Target, a thioredoxin from Actinomycetota: MAIDVTDATFQTDVVERSTAVAIVVDLWATWCGPCQTLTPILEKVVAETNGKVELVKVDIDQNPAIAQAFRVQSIPMVVAFKDGQPVDAFMGAQGEHEVRAFIDKLLPTEEENRIEALIQAGDELSLRQALELEPGNEDAIVGLADQLVEAGQPEEALALLERIPATDRTRVVAAKARVGVTPDDDHDATLTALLDQVKTDDEARQQFVDILELMGPDDPRTATYRKQLTARLF

Starting nanobody (VHH): QLQLVESGGGLVQAGGSMRLSCAASRNINLILMGWHRQAPGKQRELVAKILGELTYYADSVKGRFTISRDNTKNTVYLQMNSLKVEDTAVYYCAAIEGPPSQTYWGQGTQVTVSS

Predicted complex (target, then binder):
């Protein structure tokens, strides 16, 4: 099923999502007759991939920032994203066999499928093998680091996480490695004590940030303590 | 069909700048355009690409290279600053157009960066 993407969701639902699966963007408008012919063909062919390719739809009349970014002058326009970047595009209504040819080139390679199977197996040896094939794979690094923390090897976990730029996922696992995996409901006392030290003590600042990562955005205290942290650092 | 002609390559000292041009035989407004390079004995690698206002760069060139286009001249440019010896390669203009998706390549232009 195709989802509607907007100016507000494009970064998350297309750019970031395309690092996990190829995303096909259907740029359309309600006045576009040829779009009405093309969209069902795209939906059919993408569905046949069983999730190996995903389809999103953008109404260009309601999403001017996206329309401007693509410099849309005529529709339908279709753009494929992989790994956060455009990799292919076409204009105008196309028949089913042309759409199949476009979609088939987006399917994962045999090596990509092997890496994914190793990650899905999820055991330490499989994740280490995935990293031999793709040393910077975030899924394999985060999965292996999390297991190493659970096994009492936080130093190796932190070393793995340093291989890649920090993401929301890597920060959570790194916080677990530094602080521990069991939440402590008395975070307020610990955080309050650390606040007096965060400007001058790098370890105190790191511990403070790690506790906030473990509390998560859903805890209402997290935002309050982040404001207090910012006030103390400036 | 779609023909691409690169120009602007040559010899430059490390730290210097150079601008490559790729003239297309027809309108490029809605075509995914890019630059690739191939050093001797290496595989061809992506340098930069542009679709509309969207631009993407290889990590090795981010901050030093800028891809741009002039649709009135059907031309794509690669501005290369702070050049390094490892930037030495044949630079190819590429266009991807489909369906079926097909990559069109120019003949290439040599860039040589001397130390």
């Amino acid at each position: 099923m195709a989802i509607d993407v907007t100016d507000a969701t494009f970064q998350t639902d297309v750019v970031e999502r395309s690092t996990a699966v190829a995303i096909v963007v259907d740029l359309w408008a309600t006045w576009c007759g040829p779009c009405q012919t093309l969209t069902p063909i795209l939906e059919k062919v993408v569905a046949e991939t069983n999730g190996k390719v995903e389809l999103v739809k953008v109404d260009i009349d309601q999403n001017p920032a996206i329309a401007q970014a693509f410099r849309v002058q005529s529709i339908p326009m279709v753009v494929a994203f992989k790994d956060g970047q455009p990799v292919d595009a076409f204009m105008g209504a196309q028949g089913e066999h042309e759409v199949r040819a476009f979609i088939d080139k987006l399917l994962p390679t045999e090596e990509e499928n092997r890496i994914e199977a190793l990650i899905q197996a999820g055991d330490e040896l499989s994740l280490r093998q995935a990293l031999e094939l793709e040393p910077g794979n975030e899924d394999a690094i985060v999965g292996l680091a999390d297991q190493l923390v659970e096994a009492g090897q936080p130093e190796e976990a932190l070393a793995l996480l340093e291989r890649i730029p920090a993401t929301d996922r890597t920060r959570v696992v790194a916080a677990k490695a530094r602080v521990g995996v069991t939440p402590d409901d008395d975070h307020d006392a610990t955080l309050t004590a650390l606040l007096d030290q965060v400007k001058t003590d790098d370890e105190a600042r790191q511990q403070f940030v790690d506790i906030l990562e473990l509390m998560g955005p859903d805890d209402p205290r997290t935002a309050t303590y982040r404001k207090q942290l910012t006030a103390r650092l400036f | 069909q779609l023909q691409l002609v690169e120009s602007g390559g040559g010899l430059v000292q490390a730290g210097g700048s150079m601008r490559l041009s790729c003239a297309a035989s027809r309108n490029i407004n809605l075509i995914l355009m890019g630059w690739h390079r191939q050093a001797p004995g290496k595989q061809r690698e992506l340098v930069a690409k542009i679709l509309g206002e969207l631009t993407y760069y290889a990590d090795s060139v981010k901050g030093r290279f800028t891809i741009s286009r002039d649709n009135t001249k059907n031309t794509v440019y690669l501005q290369m600053n702070s050049l390094k010896v490892e930037d030495t390669a044949v630079y190819y203009c590429a266009a991807i157009e489909g369906p079926p998706s097909q990559t069109y390549w120019g003949q290439g232009t040599q860039v040589t960066v001397s130390s």

The site centred on target strand residues Val79, Phe81 and Gln85 to Met91, bordered by helical Gln68 to Phe70 and Lys105 and by loop residues including Arg71, Gln73 and Gln94. Numbering is sequential along each chain and follows no antibody scheme. All structures and binding effects described here, however reasonable they seem, were computed and not measured.

Round 1 introduced Tyr56Asn in CDR2, where the tyrosine rested against target Gln85. The variant was a far poorer predicted binder than the start. It could not be placed reliably on the target, suggesting that a small amide could not replace the broad aromatic ring.

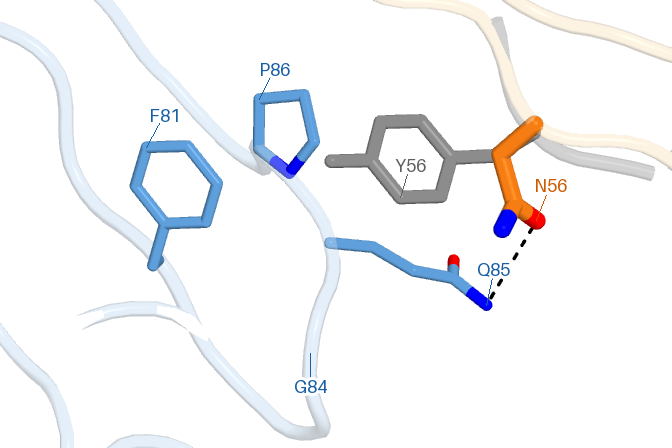
Tyr56Asn is shown near target Phe81 and Gly84 to Pro86, with the old side chain gray, the new one orange and target residues blue. Throughout, dashed lines are the polar contacts of just the one model drawn; only those that persist from model to model count as bonds in the text.

Round 2 tested Leu32Ile in CDR1, at a leucine touching target Pro86 and Val87. The modelled interaction got stronger, and the mutation was kept. Isoleucine held both contacts and added Asp88, perhaps because branching nearer the backbone fitted this strand better. Elsewhere, binder Pro99 lost its packing with target Phe90 and Glu98, as did binder Ser101 with Lys105.

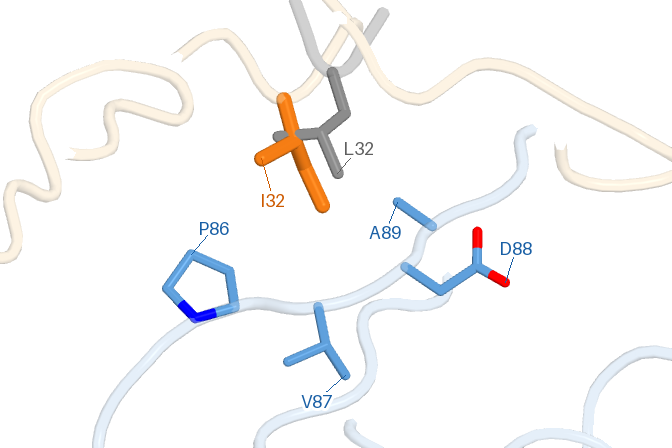
Leu32Ile is shown beside target Pro86 to Ala89.

In round 3, Gly52Ser altered a CDR2 glycine that only grazed target Ala69, Phe70 and Arg71. This was predicted to be very harmful. No dependable bound arrangement emerged; the loop may have lacked room for a side chain or needed backbone angles that favor glycine.

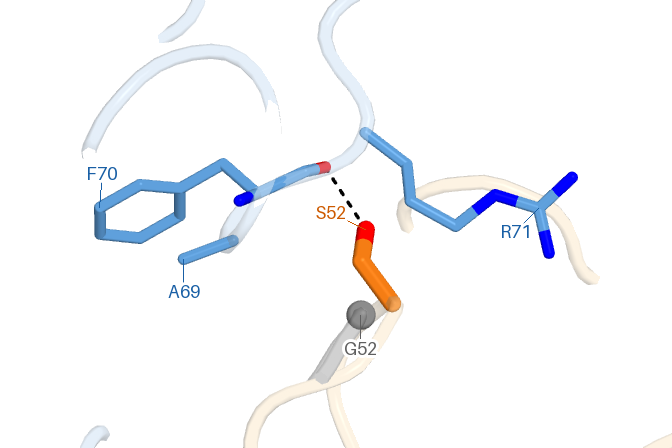
Gly52Ser is shown with target Ala69, Phe70 and Arg71.

Round 4 made Lys49Ile in CDR2. The lysine lay along target Gln85 and hydrogen-bonded to it and to the Pro86 backbone. The mutation was predicted to diminish binding sharply. Isoleucine still touched Gln85 but made neither bond, a loss that apparently outweighed extra packing by binder Tyr56 and Pro99.

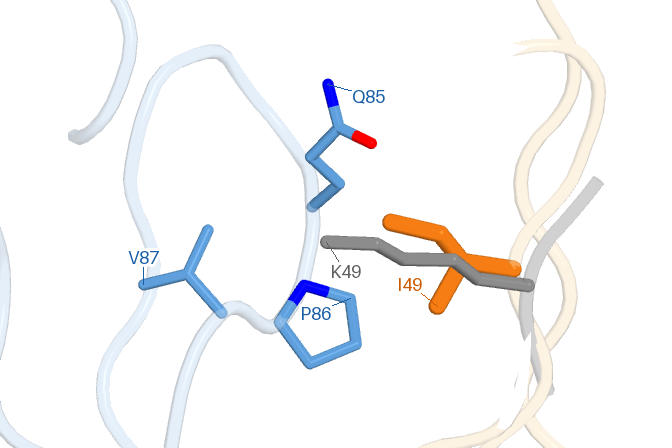
Lys49Ile is shown with target Gln85, Pro86 and Val87.

Round 5 combined Leu51Phe+Ser101Glu. Leu51 in CDR2 nestled among target Phe70, Val79 and Pro86, while Ser101 in CDR3 hydrogen-bonded to target Asp88 and, through its backbone, to Lys105. The modelled interaction became much weaker, with no reliable placement. Phenylalanine may have crowded the hydrophobic patch, or glutamate may have repelled Asp88; the effects were not separated.

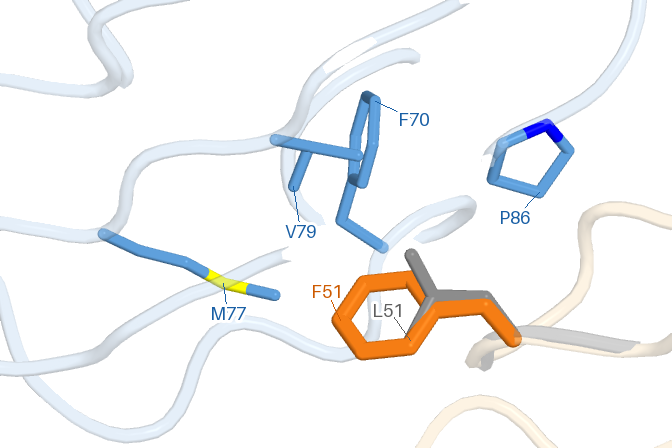
Leu51Phe is overlaid on the earlier design's pose, with target Phe70, Met77, Val79 and Pro86.

Round 6, Lys49Ala+Leu54Trp, replaced the lysine bonded to target Gln85 and Pro86 and a CDR2 leucine touching target Ala69 and Phe70. The result was a much poorer predicted binder whose position on the target was uncertain. Losing the lysine's bonds could have sufficed, although tryptophan's bulk may have contributed.

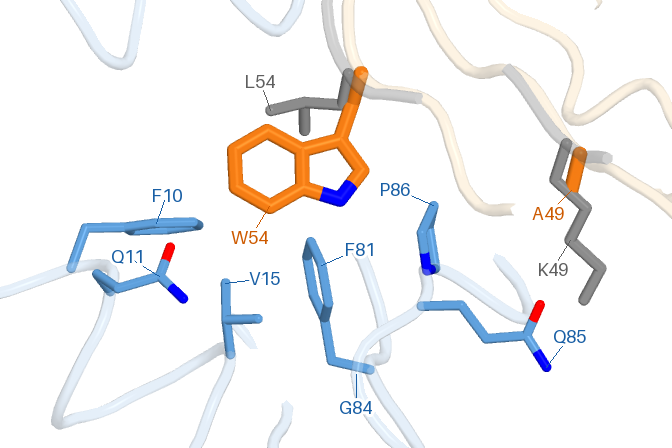
Lys49Ala+Leu54Trp is shown with target residues including Phe81, Gln85 and Pro86.

Round 7 tried Leu54Ile at the same leucine beside target Ala69 and Phe70. It was predicted to boost binding and joined Leu32Ile in the best design so far. Isoleucine retained both neighbors and reached Phe81, while binder Pro99 regained target Phe90. A differently shaped hydrocarbon of equal size probably suited this aromatic surface better.

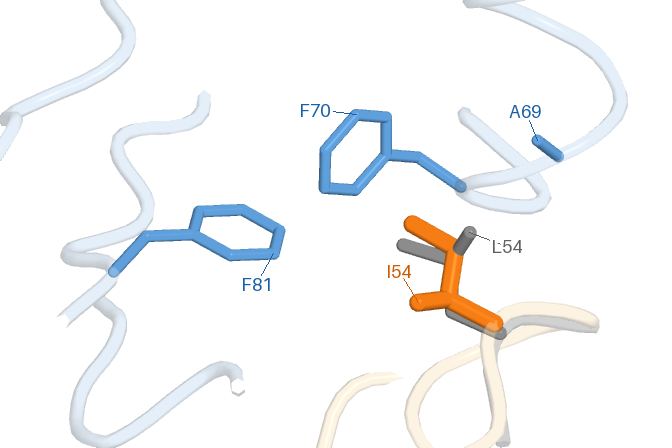
Leu54Ile is shown with target Ala69, Phe70 and Phe81.

In round 8, Tyr56Ser removed the ring that now lay against target Gly84 and Gln85. The modelled interaction weakened greatly. Serine scarcely reached Gln85 and was presumably too short to cover this surface. Binder Ile54 also lost target Phe81, and framework Arg69 came near the like-charged target Arg71.

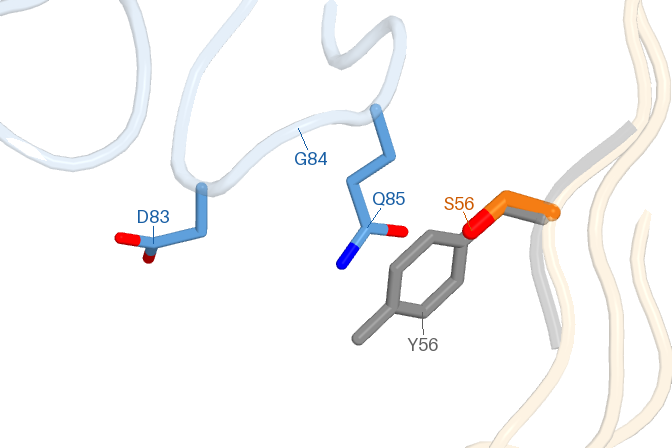
Tyr56Ser is shown with target Asp83, Gly84 and Gln85.

Round 9 paired Asn29Asp+Ser101Pro. Asn29 in CDR1 hydrogen-bonded to target Gln73; Ser101 bonded to target Asp88 and leaned on Lys105. Together the mutations were predicted to be very harmful. Asp29 had no lasting contact, and Pro101 touched Asp88 and Lys105 without a hydrogen bond. Either lost bond, or proline's rigidity, could have been responsible.

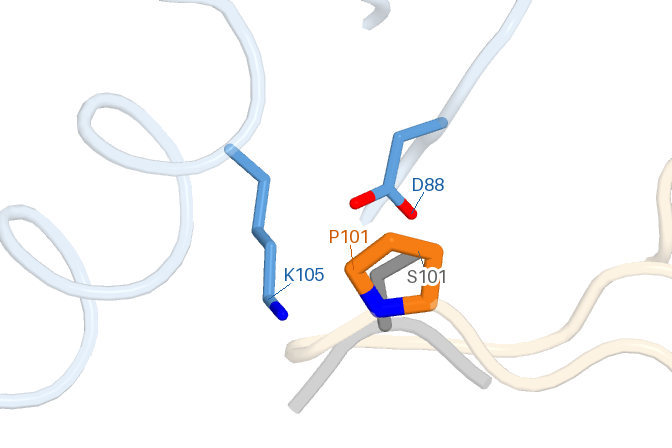
Ser101Pro is shown with target Asp88 and Lys105.

Round 10 tested Tyr56Thr, again at the ring covering target Gly84 and Gln85. This gave a far poorer predicted binder. Threonine still met Gln85 but not Gly84, and the packing of binder Lys49 and Ile54 shifted. Merely touching Gln85 seemed insufficient without tyrosine's wide face.

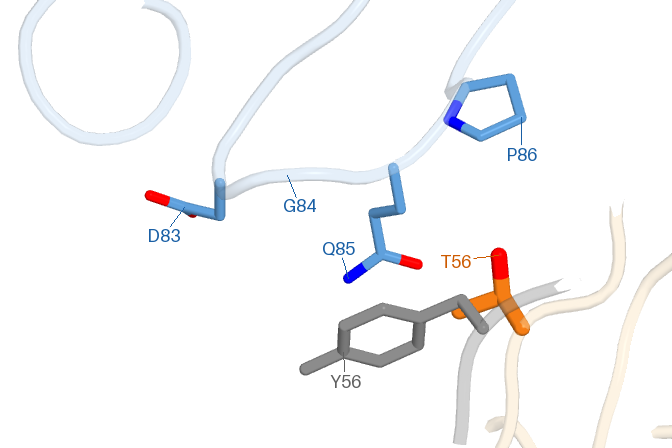
Tyr56Thr is shown beside target Asp83 to Pro86.

Round 11, Asn29Asp+Pro100Thr, changed the asparagine bonded to target Gln73 and a CDR3 proline with no persistent contact. The pair was predicted to be harmless but offered no clear gain and was not kept. The Gln73 bond disappeared, Thr100 brushed target Lys105, and the binder's Gly98 backbone bonded to target Asp88. Unless such changes masked a cost of Asp29, Ser101Pro was the likelier cause of the loss in round 9.

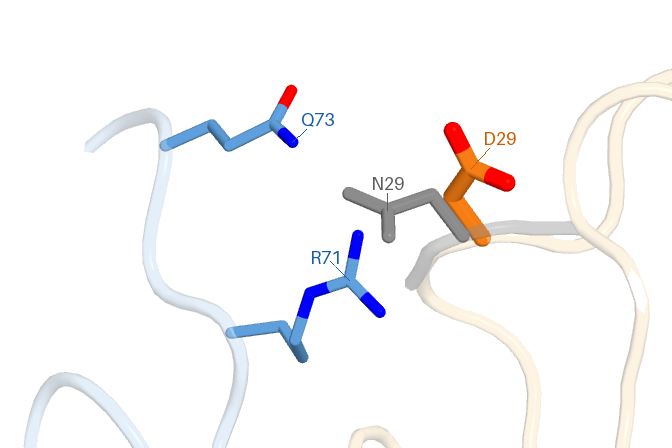
Asn29Asp is shown with target Arg71 and Gln73.

Round 12 made Ser101Ala, at the serine that bonded to target Asp88 and touched Lys105. It was predicted to diminish binding severely. Alanine contacted Asp88 and formed backbone hydrogen bonds to both residues, and binder Pro100 reached Lys105. These apparently could not replace a hydroxyl donating to the Asp88 carboxylate.

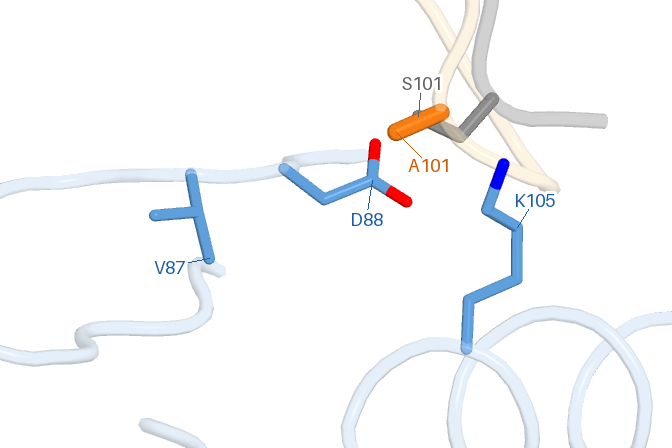
Ser101Ala is shown with target Val87, Asp88 and Lys105.

In round 13, Lys49Tyr exchanged the amine bonded to target Gln85 and Pro86 for a phenol. The modelled interaction got far weaker, and no trustworthy complex was obtained. Tyrosine can donate a hydrogen bond, but its rigid ring probably could not reproduce lysine's reach to both partners.

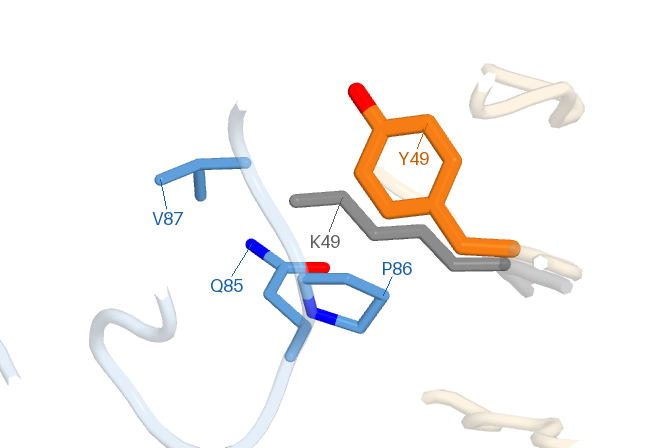
Lys49Tyr is shown with target Gln85, Pro86 and Val87.

Round 14 combined Glu53Asn+Gly98Tyr. Glu53 in CDR2 lay against target Ala69 and Arg71, with a backbone-to-backbone bond to the former, a salt bridge to the latter and a hydrogen bond to Gln68. Gly98 in CDR3 skimmed target Ala89 and Phe90. The variant was a poorer predicted binder. Asn53 kept the same neighbors but lost the salt bridge. Tyr98 contacted target Asp88, Phe90 and Phe102 and bonded to the Glu98 and Phe102 backbones, while binder Pro99 lost Phe90. The missing charge pair or a disturbed CDR3 may have outweighed the added contacts.

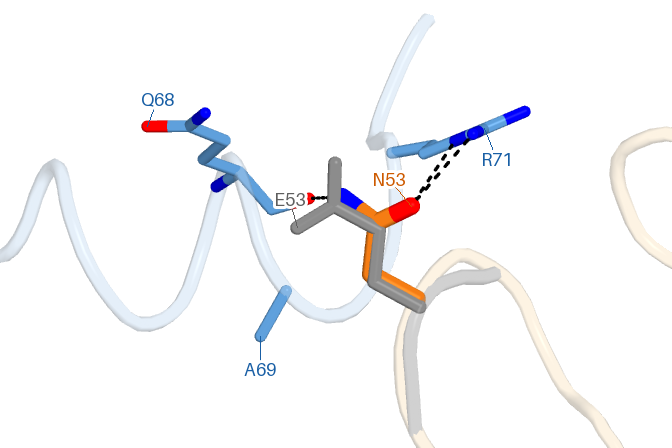
Glu53Asn is shown with target Gln68, Ala69 and Arg71.

Round 15, Lys49Phe+Tyr56Leu, replaced both residues resting on target Gln85, which also engaged Pro86 and Gly84, respectively. The pair was predicted to be highly harmful. The binder found no convincing placement, plausibly because it lacked both the amine and the tyrosine ring.

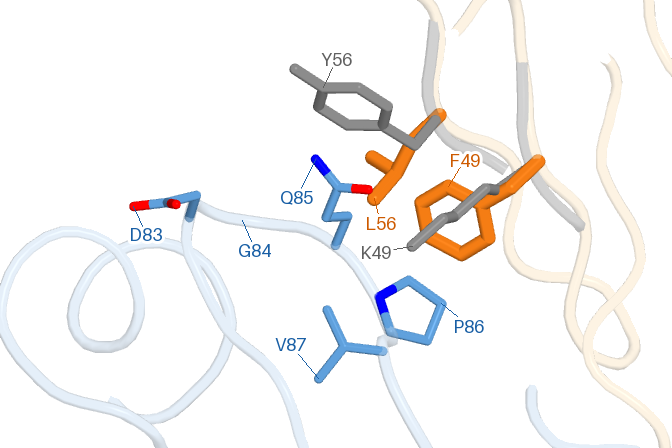
Lys49Phe+Tyr56Leu is overlaid on the earlier design's pose, with target Asp83 to Val87.

Round 16 introduced Ile31Leu+Pro99Ala. Ile31 in CDR1 had no consistent target contact, whereas Pro99 in CDR3 sat against target Phe90 and Gln94. The pair was predicted to be helpful and was kept. Leu31 likewise made no consistent contact, Ala99 retained both neighbors, and binder Gly98 gained a backbone-to-backbone hydrogen bond with target Ala89. Binder Glu53 lost its bond to Gln68, and Ile54 its contact with Phe81. Removing proline may have let CDR3 settle against the strand, although neither mutation was tested alone.

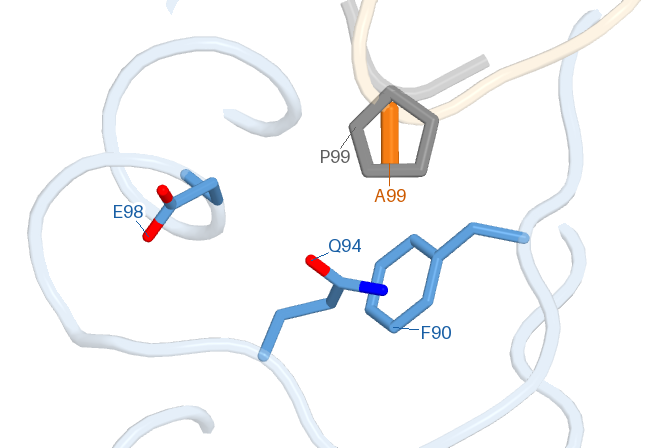
Pro99Ala is shown with target Phe90, Gln94 and Glu98.

Round 17 tested Ile54Asn, at the isoleucine touching target Ala69 and Phe70. The modelled interaction was much weaker than that of the best design so far. No reliable bound structure resulted, probably because a polar amide is costly to bury against these nonpolar residues.

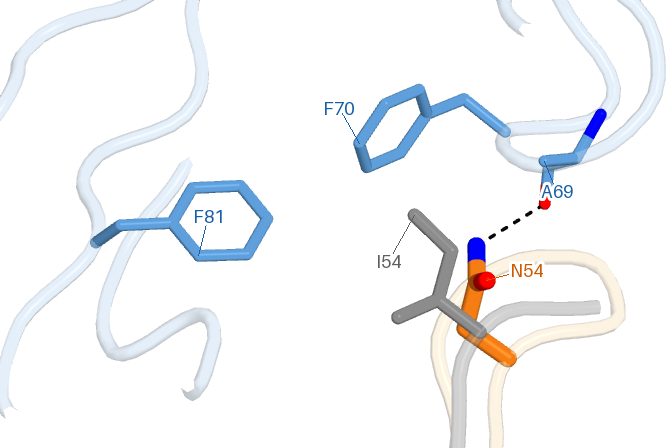
Ile54Asn is shown with target Ala69, Phe70 and Phe81.

The best design overall carried Ile31Leu+Leu32Ile+Leu54Ile+Pro99Ala and was a far better predicted binder than the start, with a confidently modelled interface.

Final sequence: QLQLVESGGGLVQAGGSMRLSCAASRNINLLIMGWHRQAPGKQRELVAKILGEITYYADSVKGRFTISRDNTKNTVYLQMNSLKVEDTAVYYCAAIEGAPSQTYWGQGTQVTVSS

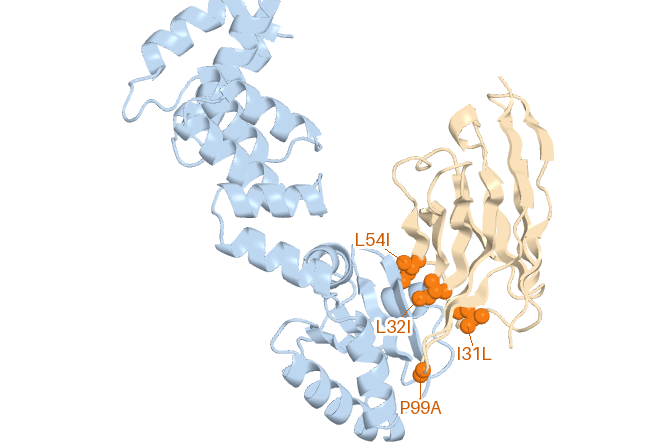
The final complex is shown with the target pale blue, the binder pale orange and side chains differing from the start as orange spheres.

Against this target, the predictions favored well-fitted aliphatic side chains alongside specific polar contacts. Binder Ile32 covered target Pro86 to Asp88, Leu51 met Phe70, Val79 and Pro86, and Ile54 met Ala69 and Phe70, with isoleucine preferred over leucine at positions 32 and 54. Around target Gln85, they favored the binder's flexible donor Lys49 and broad Tyr56 ring, and at target Asp88, the hydroxyl of Ser101. Paired mutations gave more tentative support to an acidic residue at binder position 53, facing target Arg71, and to Gly98 and Ala99 beside target Ala89 and Phe90. The predictions argued against hydrophobic or aromatic replacements at binder position 49, smaller residues at 56, serine at 52, a polar amide at 54 and loss of the hydroxyl at 101.